Self-Test: Mutations in a Nanobody Against a GIY-YIG Domain

The target is a bacterial GIY-YIG domain-containing protein, which may be one domain of a longer chain: MTAPAVKRPWYVYILACSDTTFYVGITPDLVEREKKHNTGKASYYTRVRLPVKMVYAEAQPDHSSARKREMELKRWRRDRKAALVASACNLLRA
The starting binder is a nanobody, numbered here straight along its chain: EVQLVESGGGLVQAGDSLRLSCTASGRNSFIFLMAWFRQAPGKEREFVSVINKILKNTDYADSVRGRFSISADSAKNTVYLQMNSLKPEDTAVYYCAVTEKVRFRLVRKEEEYDHWGQGTQVTVSS
Every structure and every binding outcome below is computed from a predicted interface, and none has been measured.

Problem: The starting design is the first reference. In CDR3, binder Glu100 comes only marginally near target Lys53, while binder Phe104 lies against target Val55, Val85, Asn90, Leu92 and Arg93. What's the predicted binding outcome of p.Glu100Lys + p.Phe104Thr?

Solution: A reduction, so the reference stays. Lys100 has no steady contact with the target. Thr104 keeps only Val85 and Arg93, though it gains hydrogen bonds with target Ala94. The smaller, more polar threonine probably gives up too much hydrophobic contact, but the trial cannot separate the two mutations.

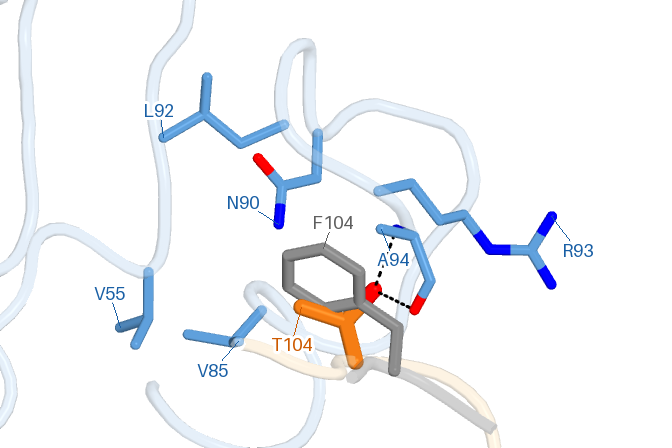
Close-up of p.Phe104Thr, with the old side chain in gray, the new one in orange and target residues including Val55, Val85, Leu92 and Arg93 in blue. Here and below, any dashes link polar atoms that lie close in one sampled model; the description keeps to bonds found in a majority of the models.

Problem: Binder Phe30, in CDR1, rests on target Ala16, Cys17, Pro51 and Lys53. Binder Phe104 has the contacts already described. I'd be much obliged if you could tell me whether p.Phe30Trp + p.Phe104Trp improves the predicted affinity of this binder for the target.

Solution: No, predicted affinity drops sharply, and the reference stays. The model finds no reliable placement for the variant, so there are no new contacts to read. Tryptophan is aromatic like phenylalanine but larger, so a poor fit is a plausible cause at either position or both.

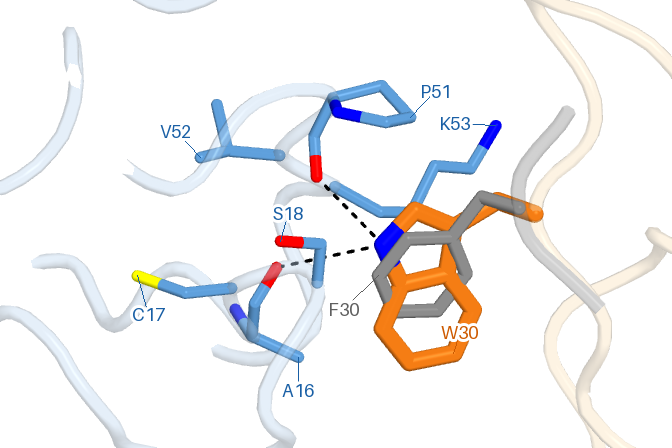
Close-up of p.Phe30Trp with target residues including Ala16, Cys17, Pro51 and Lys53.

Problem: Binder Leu55, in CDR2, sits against Ala82 and Val85 on a target helix. We are trying to decide which designs to keep, so may I ask whether the p.Leu55Asn variant should be predicted to bind the target worse than the reference?

Solution: Yes, far worse than the reference, which is kept. No dependable pose emerges for Asn55. The likely reason is polarity: asparagine is a poor partner for the hydrophobic side chains of alanine and valine.

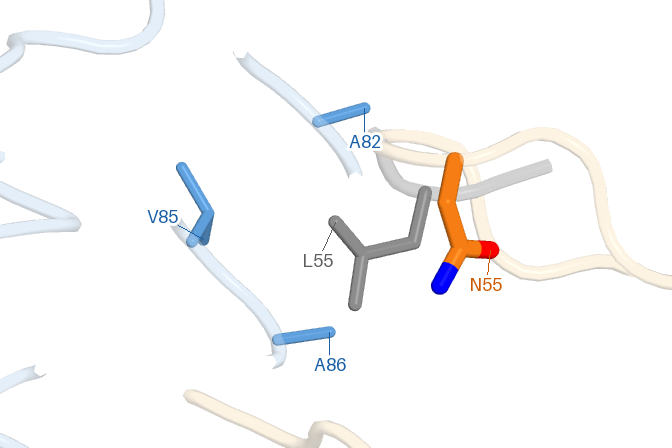
Close-up of p.Leu55Asn with target residues Ala82, Val85 and Ala86.

Problem: Binder Phe30 covers target Ala16, Cys17, Pro51 and Lys53. Binder Ile54, in CDR2, touches target Ala16, Thr20 and Phe22, and its backbone hydrogen-bonds to target Arg78. Would the p.Phe30Val + p.Ile54Thr variant hurt the binder's predicted grip on the target?

Solution: Yes, it would weaken predicted binding severely, and the reference is unchanged. The variant has no trustworthy modelled interface. Both new side chains are smaller, and threonine is also more polar, so lost hydrophobic contact is a reasonable inference. How much each mutation contributes stays unknown.

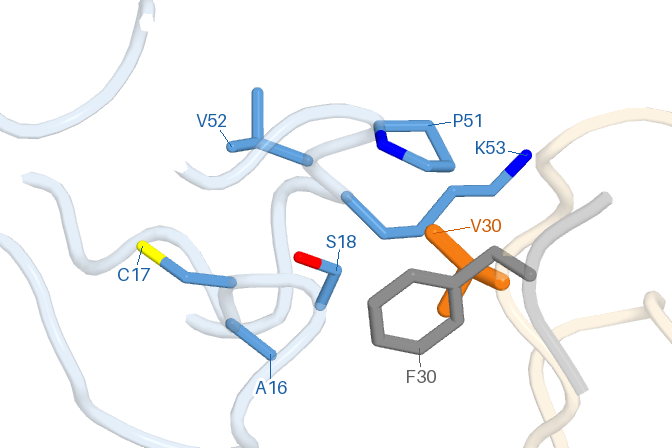
Close-up of p.Phe30Val, laid onto the earlier design's pose, with target residues including Ala16, Cys17, Pro51 and Lys53.

Problem: Binder Lys56, in CDR2, places its positive charge close to that of target Arg78. Can you please tell me, is the p.Lys56Arg variant predicted to be better, worse, or the same as the reference for binding the target?

Solution: Better, so Arg56 is carried forward in a new reference. The like charges remain close, but Arg56 now hydrogen-bonds to target Thr20 and lies against Arg78. These added contacts probably outweigh the unchanged repulsion.

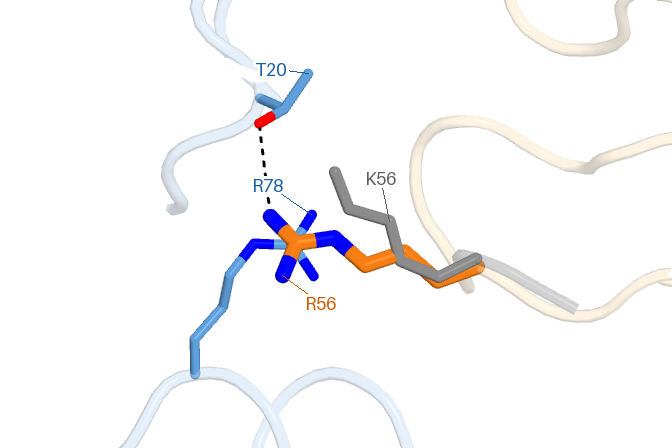
Close-up of p.Lys56Arg with target residues Thr20 and Arg78.

Problem: In the new reference, binder Phe30 touches target Ala16, Cys17, Ser18, Pro51 and Lys53. What's the predicted binding outcome of p.Phe30Met?

Solution: No meaningful shift, and the reference stays. Met30 keeps Ala16, Cys17 and Lys53 but loses Ser18 and Pro51, while binder Phe32 gains contact with target Lys53. Methionine is also sizeable and hydrophobic, which may be why it serves about as well here.

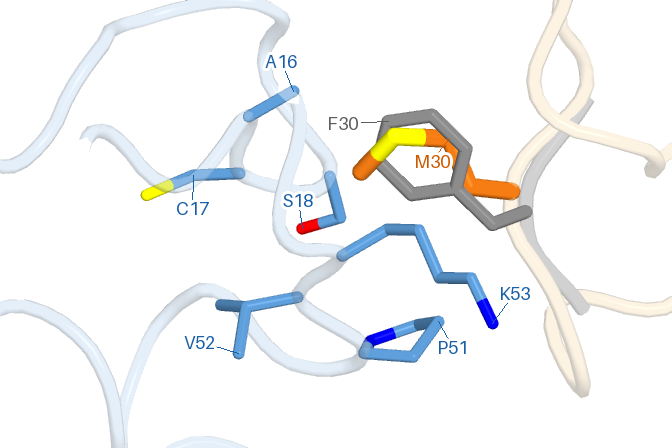
Close-up of p.Phe30Met with target residues including Ala16, Cys17, Ser18, Pro51 and Lys53.

Problem: Binder Phe104 now rests on target Val55, Val85, Leu92 and Arg93. I'd be much obliged if you could tell me whether p.Phe104Ala improves the predicted affinity of this binder for the target.

Solution: No, predicted affinity drops a great deal, and the reference stays. The model no longer places the binder with confidence. Since this mutation stands alone, the loss belongs to position 104, where alanine is probably too small to replace the contact made by phenylalanine.

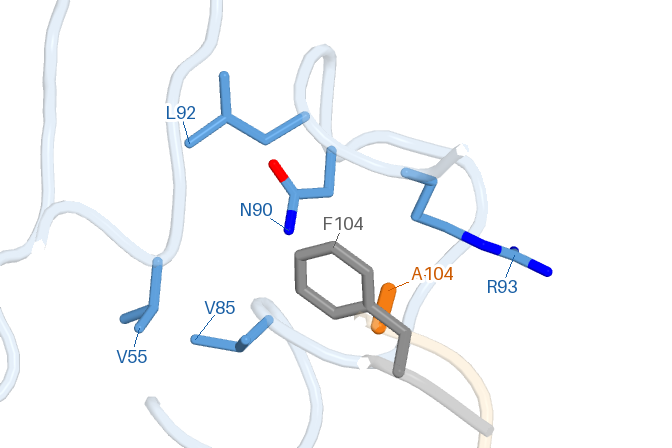
Close-up of p.Phe104Ala with target residues Val55, Val85, Asn90, Leu92 and Arg93.

Problem: Binder Arg56 hydrogen-bonds to target Thr20 and lies against target Arg78, while Phe104 keeps its four target neighbors. We are trying to decide which designs to keep, so may I ask whether the p.Arg56Lys + p.Phe104Ala variant should be predicted to bind the target worse than the reference?

Solution: Yes, much worse than the reference, which remains in place. Again there is no credible modelled pose. Phe104Ala alone already brings a large loss against this same reference, so it could account for the result; what the return to lysine adds cannot be read here.

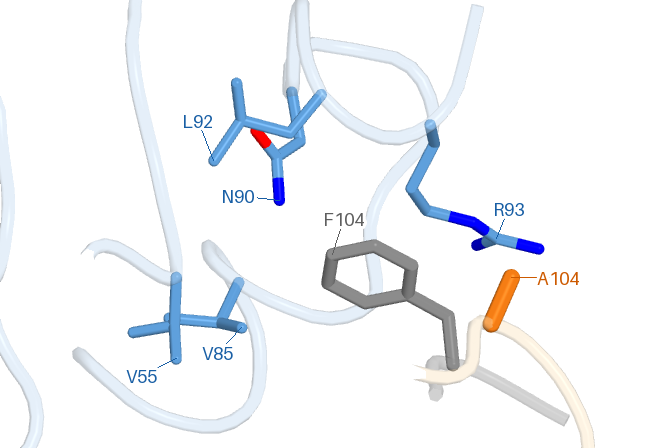
Close-up of p.Phe104Ala, laid onto the earlier design's pose, with target residues including Val55, Val85, Leu92 and Arg93.

Problem: Binder Phe30 touches target Ala16, Cys17, Ser18, Pro51 and Lys53, and binder Phe104 touches target Val55, Val85, Leu92 and Arg93. Would the p.Phe30Ile + p.Phe104Leu variant hurt the binder's predicted grip on the target?

Solution: Yes, it would weaken predicted binding, so the reference stays. Ile30 keeps all its predecessor's contacts and adds target Val52, and binder Phe32 gains Lys53. Leu104, however, retains only Val85. The smaller side chain at 104 is the likelier weak point, though the pairing leaves this unproven.

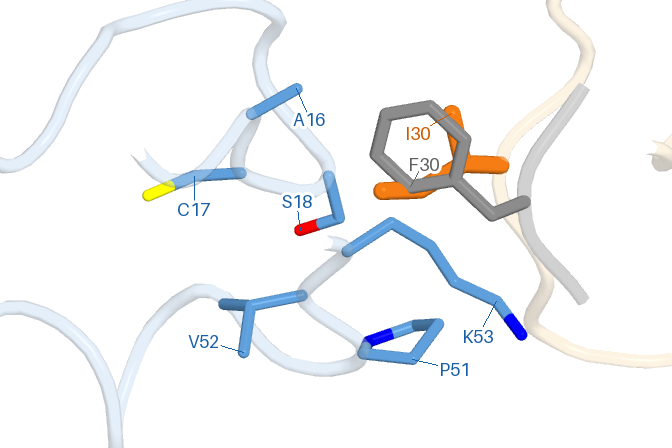
Close-up of p.Phe30Ile with target residues including Ala16, Cys17, Ser18, Pro51, Val52 and Lys53.

Problem: Binder Ser29, in CDR1, has only a marginal contact with target Pro51. Can you please tell me, is the p.Ser29Val variant predicted to be better, worse, or the same as the reference for binding the target?

Solution: Better, and Val29 joins Arg56 in the new reference. Yet Val29 meets Pro51 just as marginally as serine did, so the listed contacts do not explain the gain.

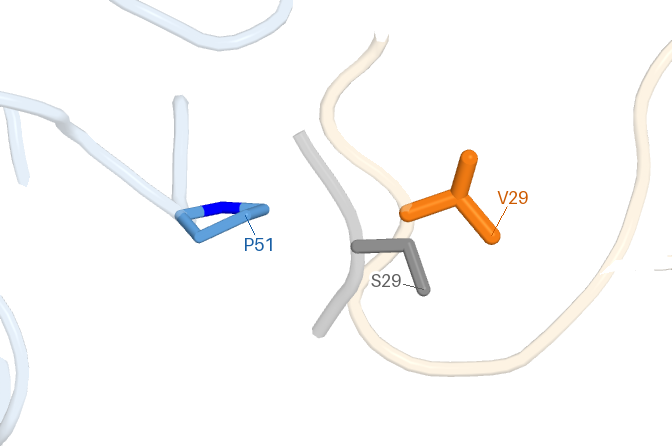
Close-up of p.Ser29Val with target residue Pro51.

Problem: Binder Asn28, in CDR1, is at the edge of contact with target Pro51. Binder Phe104 still covers target Val55, Val85, Leu92 and Arg93. What's the predicted binding outcome of p.Asn28Gly + p.Phe104Leu?

Solution: A reduction, and the reference stays. Gly28 remains at the edge of Pro51, while Leu104 again keeps only Val85. Binder Phe32 gains target Lys53 and binder Ser74 gains target Thr20, but the backbone hydrogen bond from binder Glu100 to target Lys53 disappears. Reduced contact at 104 is a likely contributor, though the mutations are not separated.

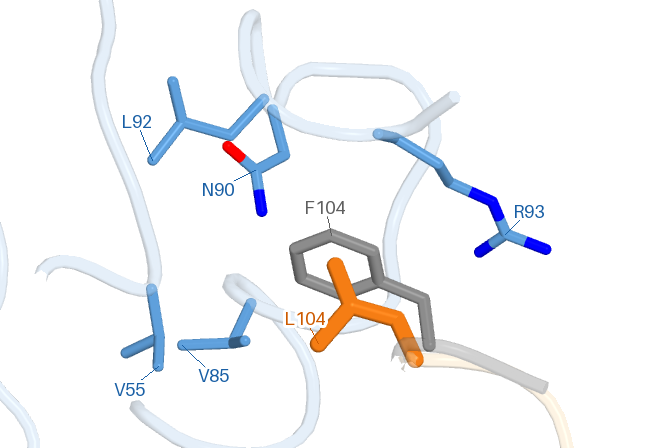
Close-up of p.Phe104Leu with target residues including Val55, Val85, Leu92 and Arg93.

Problem: Binder Leu55 still sits against target Ala82 and Val85. I'd be much obliged if you could tell me whether p.Leu55Trp improves the predicted affinity of this binder for the target.

Solution: No, predicted affinity falls steeply, and the reference stays. The model gives Trp55 no reliable position. Tryptophan is hydrophobic, so polarity is not the obvious problem; its bulk is probably too great for this site.

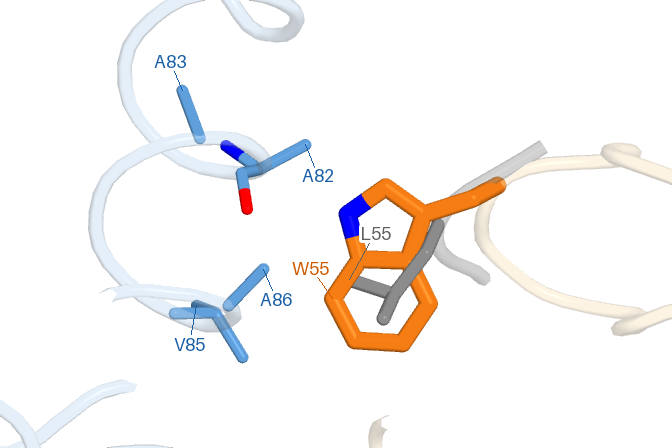
Close-up of p.Leu55Trp with target residues Ala82, Ala83, Val85 and Ala86.

Problem: Two CDR1 aromatics change together. Binder Phe30 touches target Ala16, Cys17, Ser18, Pro51 and Lys53, and binder Phe32 touches target Val55. We are trying to decide which designs to keep, so may I ask whether the p.Phe30Asp + p.Phe32His variant should be predicted to bind the target worse than the reference?

Solution: Yes, far worse than the reference, which is retained. No convincing interface is modelled. Replacing two hydrophobic side chains with a charged one and a polar one probably costs much of the CDR1 contact, but the share due to each is unknown.

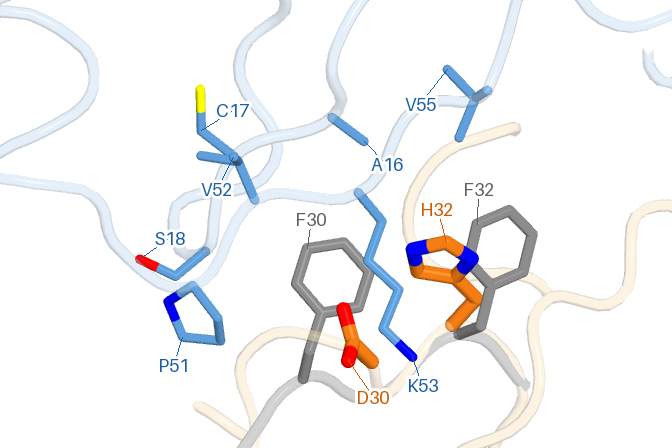
Close-up of p.Phe30Asp + p.Phe32His, laid onto the earlier design's pose, with target residues including Ala16, Cys17, Pro51, Lys53 and Val55.

Problem: Binder Asn57, in CDR2, has no steady contact with the target. Would the p.Asn57Thr variant hurt the binder's predicted grip on the target?

Solution: No, predicted binding should hold steady, and the reference is kept. Thr57 makes no steady contact either, which fits the lack of any clear effect from swapping one polar side chain for another.

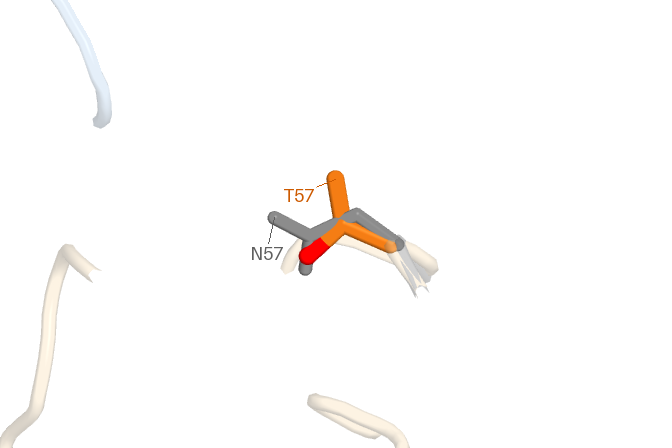
Close-up of p.Asn57Thr, where no target residue is close enough to be drawn.

Problem: Binder Asn28 is at the margin of target Pro51. Can you please tell me, is the p.Asn28Val variant predicted to be better, worse, or the same as the reference for binding the target?

Solution: Worse, so the reference stays. Val28 actually settles against Pro51, and binder Phe30 gains target Val52. At the same time, the backbone hydrogen bond from binder Glu100 to target Lys53 is lost, which may offset the added hydrophobic contact.

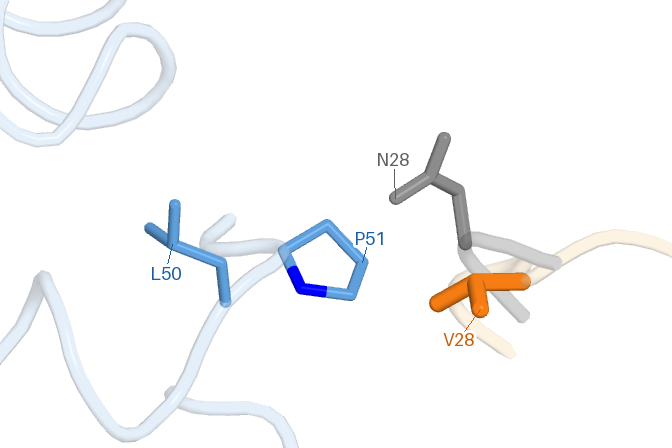
Close-up of p.Asn28Val with target residues Leu50 and Pro51.

Problem: Binder Lys53, in CDR2, only grazes target Thr20 and Arg78, and binder Val107, in CDR3, has no steady target contact. What's the predicted binding outcome of p.Lys53Arg + p.Val107Leu?

Solution: An improvement, and both mutations enter the new reference beside Arg56 and Val29. Arg53 still only grazes Thr20 and Arg78, with Ser18 added, and Leu107 remains out of steady contact. These slight changes do not explain the gain, nor can it be assigned to either mutation.

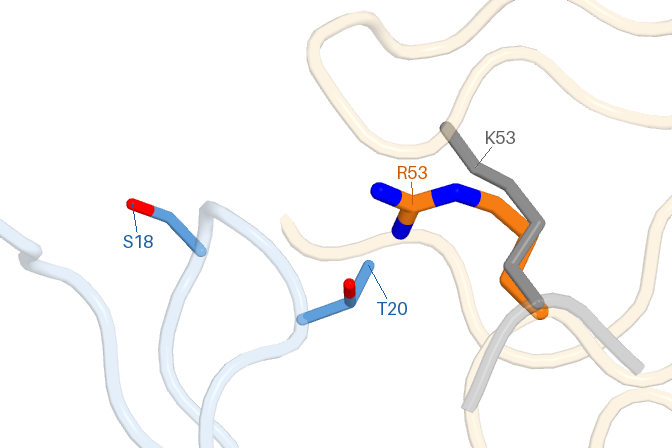
Close-up of p.Lys53Arg with target residues Ser18 and Thr20.

Problem: Binder Phe30 continues to touch target Ala16, Cys17, Ser18, Pro51 and Lys53. I'd be much obliged if you could tell me whether p.Phe30Tyr improves the predicted affinity of this binder for the target.

Solution: No, predicted affinity drops heavily, and the reference stays. Tyr30 keeps every contact except Ser18 and hydrogen-bonds to the backbone of target Ala16 and Cys17. Binder Leu55 also gains target Ala86, but the Glu100 backbone hydrogen bond to target Lys53 is lost. The added polar hydroxyl may suit this site poorly, although the contacts do not fully explain so large a loss.

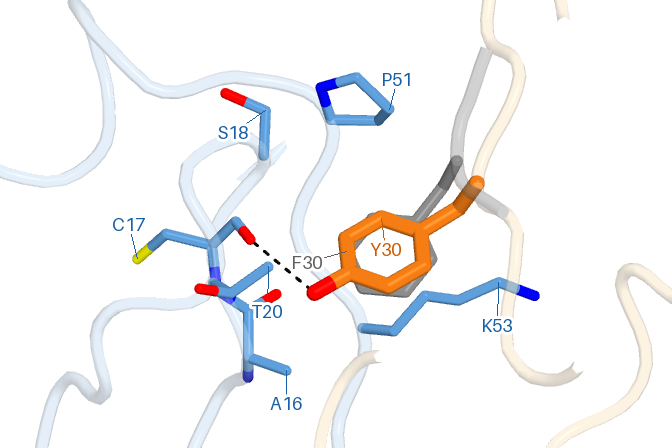
Close-up of p.Phe30Tyr with target residues including Ala16, Cys17, Ser18, Pro51 and Lys53.

The last reference is the overall best, predicted to bind far better than the starting design. It carries p.Ser29Val + p.Lys53Arg + p.Lys56Arg + p.Val107Leu: EVQLVESGGGLVQAGDSLRLSCTASGRNVFIFLMAWFRQAPGKEREFVSVINRILRNTDYADSVRGRFSISADSAKNTVYLQMNSLKPEDTAVYYCAVTEKVRFRLLRKEEEYDHWGQGTQVTVSS

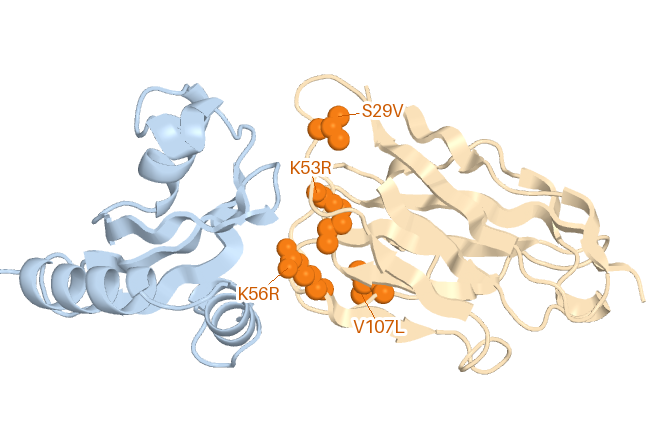
The whole final complex, with the target in pale blue, the binder in pale orange and the side chains that differ from the start as orange spheres.

What does this target want from a binder? The predictions favor a hydrophobic surface built from all three CDR loops. At binder position 104, keep phenylalanine against target Val55, Val85, Leu92 and Arg93: alanine alone is very costly, and threonine, leucine and tryptophan each appear only in losing pairs. At 55, a medium-sized hydrophobic leucine suits target Ala82 and Val85, where polar asparagine and bulky tryptophan both fail badly on their own.

At 30, phenylalanine or methionine is favored beside target Ala16, Cys17 and Lys53. Tyrosine is a poor choice despite its extra hydrogen bonds; the other replacements there were tried only in pairs, so their separate effects remain open. Phe32 and Ile54 also make hydrophobic contacts worth preserving, but neither was tested alone.

At 56, arginine is favored over lysine for its contacts with target Thr20 and Arg78. At 28, avoid valine: a new contact does not guarantee a better prediction. Valine at 29, and the pair of arginine at 53 with leucine at 107, are favored too, but for reasons the contacts leave unexplained.